# Designing a minibinder for a winged helix-turn-helix protein

The target is a winged helix-turn-helix domain-containing protein from Hyphomicrobiales.

Target sequence: MVVANGKFAVLTGSEALLVQRLAEVFPRVLTKEAALDWLYQFAAEGEEPEIKIIDVFICKARKKLDPIGVRIDTLWGKGYALAVDQKPVIIREAA

Starting binder: SEEQEERILAAIRRLLEALRRRAEGEGGEEELSAAFSELVSLIADADESTVLSVIRSFIAEAKRRGEDEALISKVVQMVLAVIVQKRQRRAQ

The two are predicted to dock like this:
């Protein structure tokens, strides 16, 4: 769950992990390679993520975060960064 | 004030109920959004110490009723997130 601007959004799976990492490194850029390494830690054997999937998860996260005013910028040739006035609060989803 | 504390506590109870319904697959998303929006508005007008006192009362009540500890923790984290966001706006 992401809390920002008096609202919340529920993210799931790898999109939630990526947004968590974007918030942790904010305001710095998260490179696609660093994002991949982050997701790799949580991947099951034989289900390791590929770099192309990072863009897909960012797209999914944007759809859920736009209504709460949390933008994700694409930094060409580098990666992604949160474009927010205030750092969002990340609440982990309980099992 | 006592009225303010009662309103905040009621909103927190609504969060718990909405989260329970969501966990049970009975919807609850719209109720959760509404309760959260009300909580944000109430906390905007309250001292942080008042909100923390209400959180302590909520925890004691929820534990006495045997509520799920994971749901209690989730509700408390949501309320604390509102406080954190309020602090950040005041620091700017």
């Amino acid at each position: 769950m992401v809390v920002a601007n008096g609202k919340f959004a529920v993210l799931t799976g790898s999109e939630a992990l990526l947004v968590q990492r974007l918030a942790e490194v904010f305001p710095r850029v998260l490179t696609k390679e660093a994002a991949l390494d982050w997701l790799y830690q949580f991947a099951a054997e034989g289900e390791e993520p590929e770099i192309k999937i990072i863009d897909v998860f960012i797209c999914k996260a944007r759809k859920k975060l736009d209504p709460i005013g949390v933008r994700i910028d694409t930094l060409w040739g580098k990666g992604y960064a949160l474009a927010v006035d205030q750092k969002p609060v990340i609440i982990r989803e309980a099992a | 004030s006592e009225e303010q504390e009662e309103r905040i506590l009621a909103a927190i109870r609504r969060l718990l109920e909405a989260l329970r319904r969501r966990a049970e697959g009975e919807g609850g998303e719209e109720e959760l959004s509404a309760a959260f929006s009300e909580l944000v508005s109430l906390i905007a007008d309250a001292d942080e110490s008042t909100v923390l006192s209400v959180i302590r009362s909520f925890i004691a009540e929820a534990k006495r009723r045997g509520e799920d500890e994971a749901l209690i923790s989730k509700v408390v984290q949501m309320v604390l997130a509102v406080i954190v966001q309020k602090r950040q706006r005041r620091a700017q």

All structures and binding changes here are computed predictions, unconfirmed by measurement.

## Helix 4 and its neighbours

Q: The binder's Met78 touches target Met1 and Ile91, and its Gln88 touches target Gln86. What's the likely effect of p.Met78Val with p.Gln88Asp, both in helix 4?

A: A predicted loss in binding, so the starting design stays. No reliable bound arrangement emerges. Valine may lack methionine's reach, though the new negative charge could also matter.

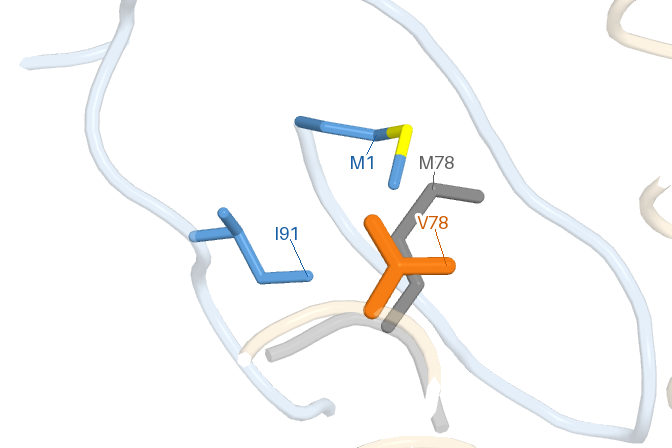
Binder p.Met78Val beside target Met1 and Ile91, with the old side chain gray, the new one orange and target residues blue. Throughout, dashed lines are the polar contacts of just the one model drawn; only those that persist from model to model count as bonds in the text.

Q: In binder helix 2, Phe36 covers target Val3, Gly6, Lys7 and Phe8. In helix 4, Ala81 meets target Val3 and Val89, and Gln88 meets target Gln86. Are p.Phe36Ser, p.Ala81Val and p.Gln88Arg a good idea?

A: Predicted binding drops sharply, and the binder's placement becomes uncertain. Losing the broad aromatic contact is one plausible cause, and crowding at position 81 another.

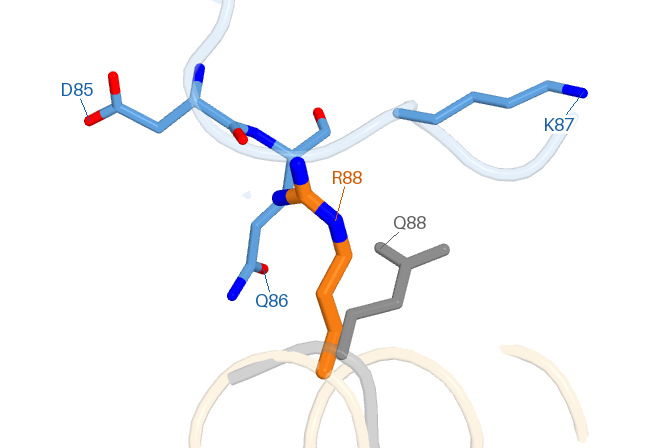
Binder p.Gln88Arg, laid onto the earlier pose, near target Asp85, Gln86 and Lys87.

Q: On helix 4, binder Lys74 touches target Ile91 and forms a salt bridge with target Glu93. Binder Gln85 contacts target Val3 and Val89 and hydrogen-bonds to the target backbone at Asn5 and Lys87. How do p.Lys74Tyr and p.Gln85Arg change predicted affinity?

A: It falls steeply, leaving no dependable model of the complex. Tyrosine cannot form the salt bridge, and arginine may be too long for glutamine's site.

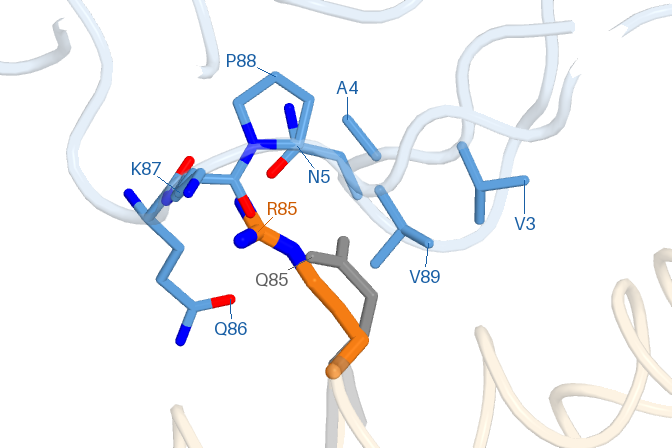
Binder p.Gln85Arg, laid onto the earlier pose, near target Val3, Asn5, Lys87 and Val89.

## Around target Phe8 and Ile91

Q: Binder Ala23 (helix 1) and Glu29 (helix 2) make no lasting target contact. What's the likely effect of p.Ala23Lys with p.Glu29Leu?

A: A gain in binding is expected, and both carry forward. Binder Leu29 now rests against target Phe8, while binder Lys23 makes no steady contact and binder Arg22 leaves target Val10. A hydrophobic side chain beside an aromatic ring plausibly helps, though neither mutation is tested alone.

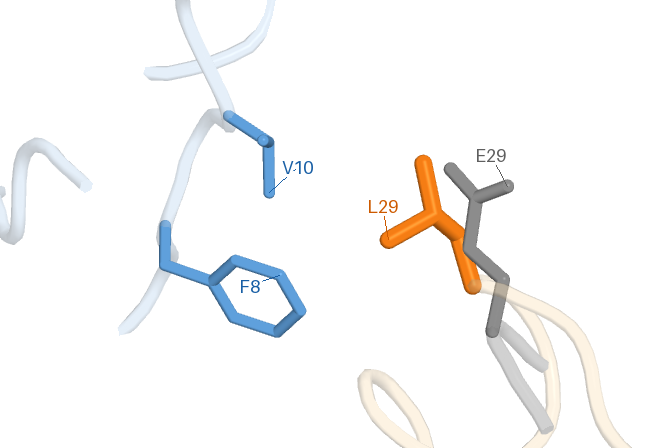
Binder p.Glu29Leu near target Phe8 and Val10.

Q: Binder Leu29 touches target Phe8, while on helix 4 Gln77 meets target Ile91 and Ala81 meets target Val3 and Val89. Do p.Leu29Val, p.Gln77His and p.Ala81Gly help or hurt?

A: They hurt predicted binding greatly against the best design so far, and no clear docking emerges. Smaller side chains may weaken hydrophobic packing, and glycine tends to destabilize helices.

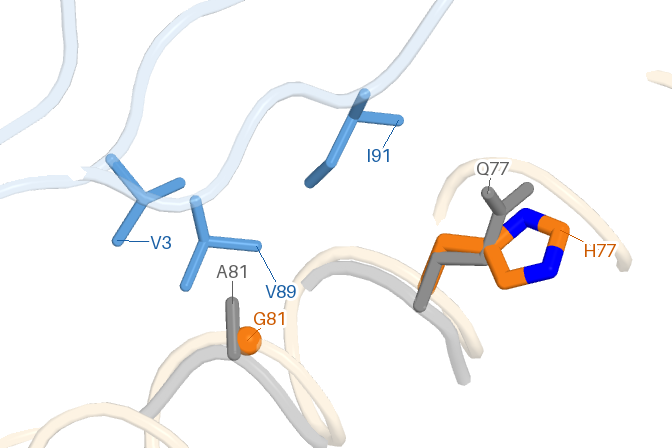
Binder p.Ala81Gly and p.Gln77His near target Val3, Val89 and Ile91.

Q: Binder Leu32 (helix 2) touches target Phe8, binder Lys74 meets target Met1, Ile91 and Glu93, and binder Arg90 (helix 4) has no steady target partner. How does predicted affinity respond to p.Leu32Ala, p.Lys74Leu and p.Arg90Ala?

A: It rises, and all three are kept. Binder Ala32 still touches target Phe8, now joined by binder Met78, while binder Leu74 lies against target Met1 and Glu93. Binder Ala90 stays unengaged, and the contacts of binder Ser33 and Gln88 fade. Binder Arg22 takes over the salt bridge to target Glu93, which may free position 74 for hydrophobic packing.

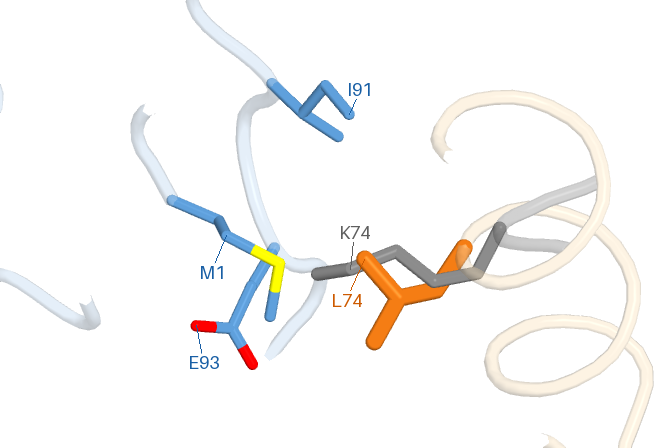
Binder p.Lys74Leu near target Met1, Ile91 and Glu93.

Q: Binder Leu74 contacts target Met1 and Glu93, and binder Met78 spans target Met1, Phe8 and Ile91. What's the likely effect of p.Leu74Lys with p.Met78Ile?

A: A large predicted loss in binding, with no trustworthy placement. Earlier designs dock with Lys74, so suspicion falls on isoleucine, which, like valine, branches close to the backbone.

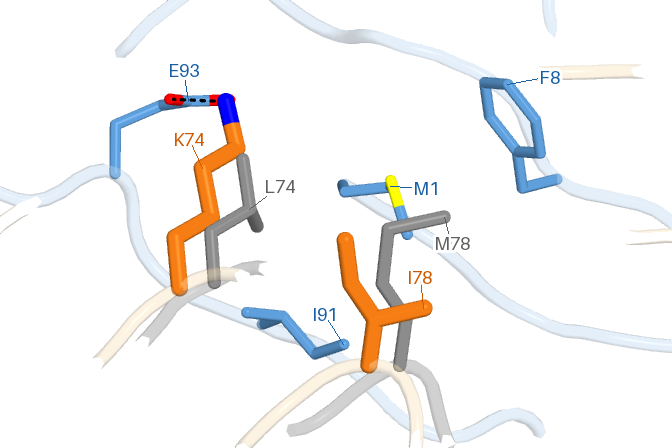
Binder p.Met78Ile and p.Leu74Lys near target Met1, Phe8, Ile91 and Glu93.

Q: Binder Arg22 (helix 1) touches target Val10 and pairs with target Glu93, while binder Ser33 (helix 2) grazes target Phe8. Are p.Arg22Tyr and p.Ser33Met good or bad for binding?

A: Neither, really. Predicted binding holds steady, and they are not kept. Binder Tyr22 retains target Val10 without the salt bridge, and binder Met33 settles against target Phe8, so loss and gain may cancel.

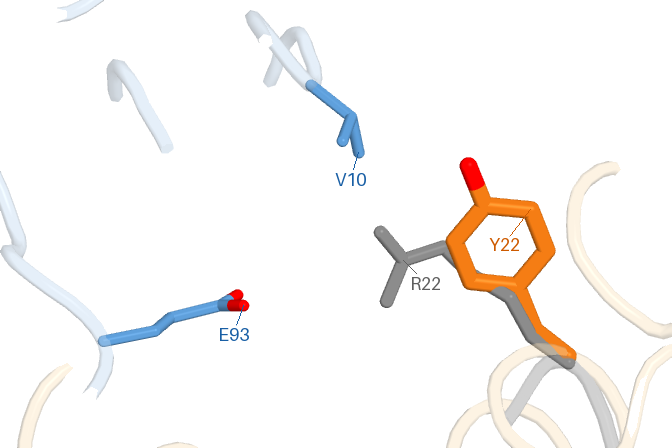
Binder p.Arg22Tyr near target Val10 and Glu93.

## Along the target's strands

Q: Binder Ser33 grazes target Phe8, and the binder's terminal Gln92 touches target Gln86. Binder Gln85 contacts target Val3 and Val89, hydrogen-bonding to the former's backbone. What are p.Ser33Val, p.Gln85Val and p.Gln92Leu likely to do?

A: A large loss in binding is predicted, and the complex cannot be modelled reliably. Valine's side chain cannot replace glutamine's hydrogen bond, which may contribute.

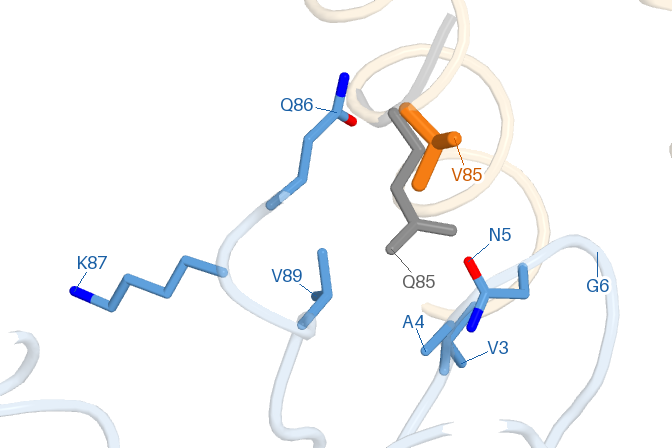
Binder p.Gln85Val, laid onto the earlier pose, near target Val3, Asn5, Lys87 and Val89.

Q: Binder Leu29 touches target Phe8, binder Phe36 covers target Val3 and Gly6 through Phe8, and binder Gln88 skims target Gln86 and Lys87. Are p.Leu29Ser, p.Phe36Tyr and p.Gln88Phe a good idea?

A: No, predicted binding drops sharply. Binder Tyr36 keeps the same partners and binder Phe88 meets target Gln86, but binder Ser29 loses contact. Uncovering part of target Phe8 is a plausible cost.

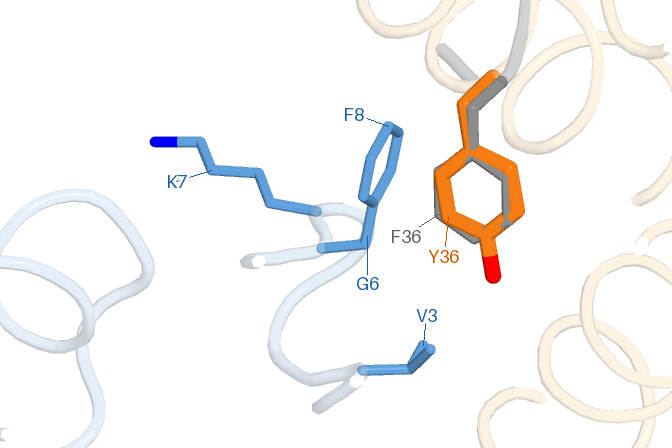
Binder p.Phe36Tyr near target Val3, Gly6, Lys7 and Phe8.

Q: Binder Arg22 engages target Val10 and Glu93, binder Ala81 meets target Val3 and Val89, and binder Gln88 skims target Gln86 and Lys87. How do p.Arg22Phe, p.Ala81Thr and p.Gln88Phe change predicted affinity?

A: It falls steeply. Binder Phe22 keeps only target Val10, and binder Phe88 touches target Lys87. Binder Thr81 retains both valines, but binder Gln85 stops packing against them, and binder Leu74 leaves target Glu93. Threonine's bulk may displace the helix, compounding the lost salt bridge.

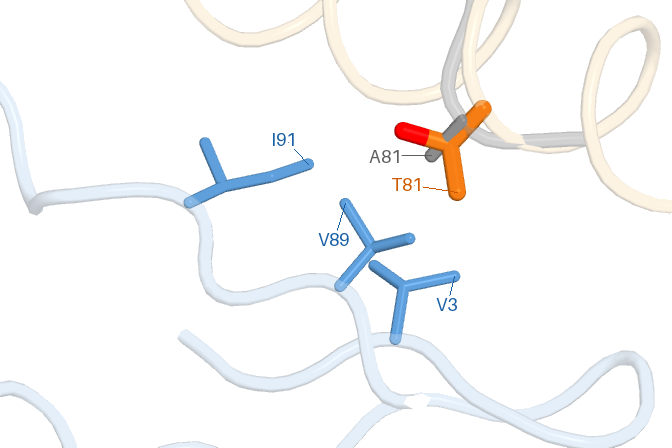
Binder p.Ala81Thr near target Val3, Val89 and Ile91.

Q: Binder Ala32 touches target Phe8, and binder Gln77 touches target Ile91. What's the likely effect of p.Ala32Arg with p.Gln77Arg?

A: A large loss in binding is expected. Both contacts persist, and binder Arg77 adds a hydrogen bond to target Arg92's backbone. However, the binder loses Arg22's salt bridge and Gln85's hydrogen bond, suggesting that the bulky, charged newcomers disturb the wider fit.

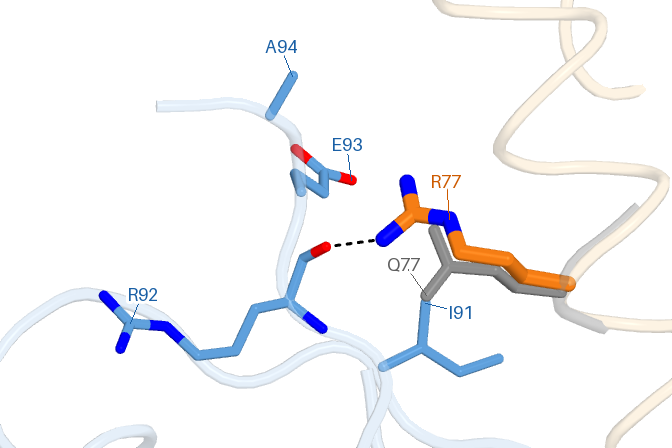
Binder p.Gln77Arg near target Ile91, Arg92, Glu93 and Ala94.

## The target's loop at Gln86

Q: Binder Val40 (helix 2) touches target Gly6, binder Gln77 touches target Ile91, and binder Gln85 engages target Val3 and Val89. Do p.Val40Ala, p.Gln77Met and p.Gln85His help or hurt?

A: They help: predicted affinity rises, making this the best design so far. Binder Ala40 and Met77 keep the same partners. Binder His85 touches target Gln86 and Val89, and forms backbone hydrogen bonds with target Gln86 and Lys87. Binder Gln88 also bonds to target Gln86. This polar network and methionine's hydrophobic match to isoleucine may both contribute.

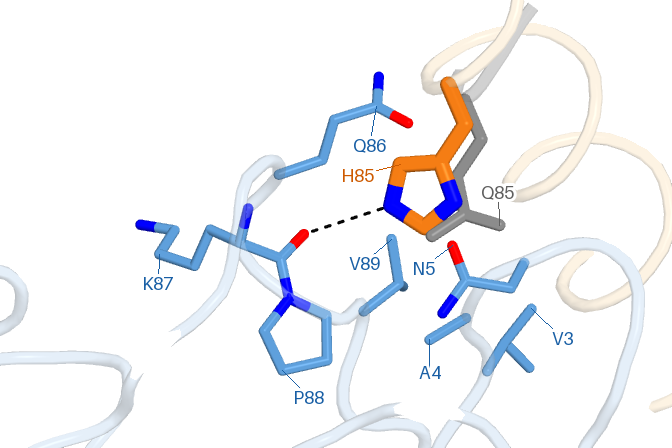
Binder p.Gln85His near target Val3, Gln86, Lys87 and Val89.

Q: Binder Arg22 engages target Val10 and Glu93, binder Ala32 touches target Phe8, and binder Arg89 (helix 4) hydrogen-bonds to target Gln86. Where does predicted affinity go with p.Arg22Val, p.Ala32Leu and p.Arg89Leu?

A: Far down, and no convincing complex emerges. Earlier designs accommodate Leu32, so losing the arginines' polar interactions seems the likelier cause.

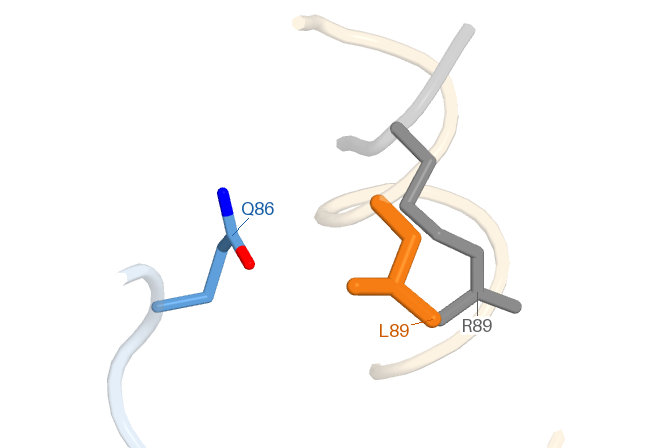
Binder p.Arg89Leu near target Gln86.

Q: Binder Arg22 pairs with target Glu93, binder His85 engages target Gln86, Lys87 and Val89, and binder Gln88 bonds to target Gln86. What's the likely effect of p.Arg22Glu, p.His85Ile and p.Gln88Phe?

A: A large predicted loss in binding. Binder Glu22 disengages, binder Ile85 meets target Val3 and Val89, and binder Phe88 only brushes target Lys87. Binder Ser37 and Arg89 gain hydrogen bonds to target Gly6 and Asn5, respectively. Lost loop bonds and repulsion from target Glu93 may outweigh these.

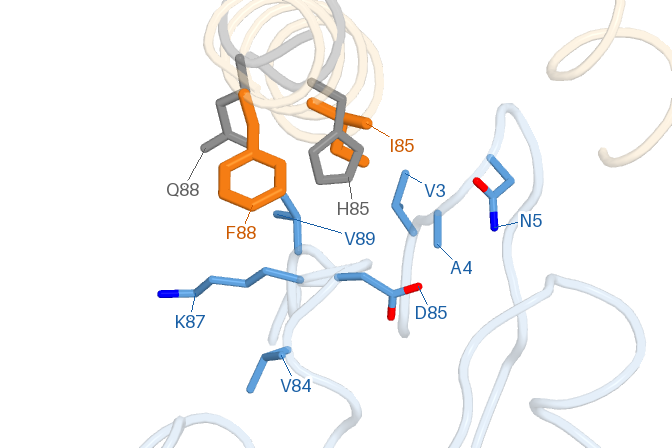
Binder p.His85Ile and p.Gln88Phe near target Val3, Lys87 and Val89.

Q: Binder Arg22 engages target Val10 and Glu93, binder Met77 touches target Ile91, and binder His85 bonds to target Gln86 and Lys87. Are p.Arg22Tyr, p.Met77Arg and p.His85Asn a good idea?

A: Predicted binding drops, so this step is set aside. Binder Arg77 bonds to target Arg92's backbone, and binder Leu29 and Val84 reach target Val10 and Val89, respectively. But binder Tyr22 and Asn85 make only glancing contact, and binder Gln88 loses its hydrogen bond. The weakened polar network may explain the loss.

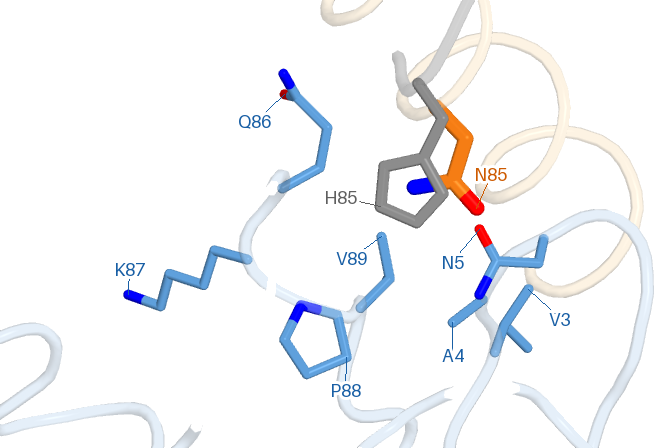
Binder p.His85Asn near target Val3, Asn5, Gln86, Lys87 and Val89.

## What this target wants

The best design overall carries p.Ala23Lys, p.Glu29Leu, p.Leu32Ala, p.Val40Ala, p.Lys74Leu, p.Gln77Met, p.Gln85His and p.Arg90Ala. It is predicted to bind far better than the start, with a confidently modelled interface.

Final binder: SEEQEERILAAIRRLLEALRRRKEGEGGLEEASAAFSELASLIADADESTVLSVIRSFIAEAKRRGEDEALISLVVMMVLAVIVHKRQRAAQ

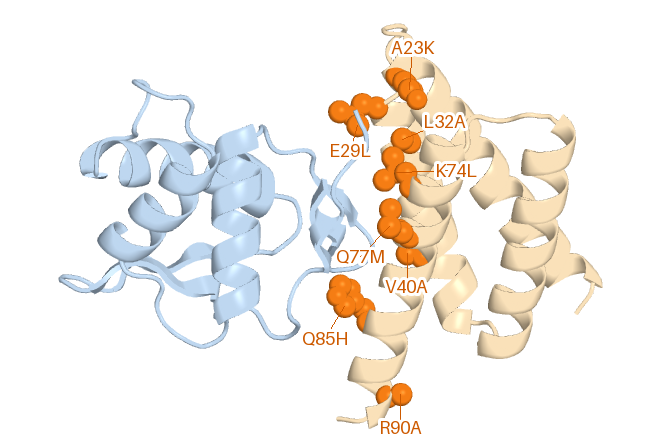
The final complex, with the target pale blue, the binder pale orange and side chains that differ from the start as orange spheres.

The predictions favor a hydrophobic face against the target's strands. Binder Leu29, Ala32 and aromatic Phe36 surround target Phe8, while binder Leu74 and the flexible Met77 and Met78 together cover target Met1 and Ile91. Small alanine suits binder position 81, against target Val3 and Val89.

At the edges, they favor polar partners: binder Arg22 for target Glu93, and binder His85, Gln88 and Arg89 for the target's Gln86 loop.

In the binder, they disfavor shrinking Leu29, replacing Phe36 or Ala81, valine or isoleucine at 78 or 85, arginine at 32 or 77, and phenylalanine at 88. Every step combines mutations, so these preferences remain inferences about individual positions.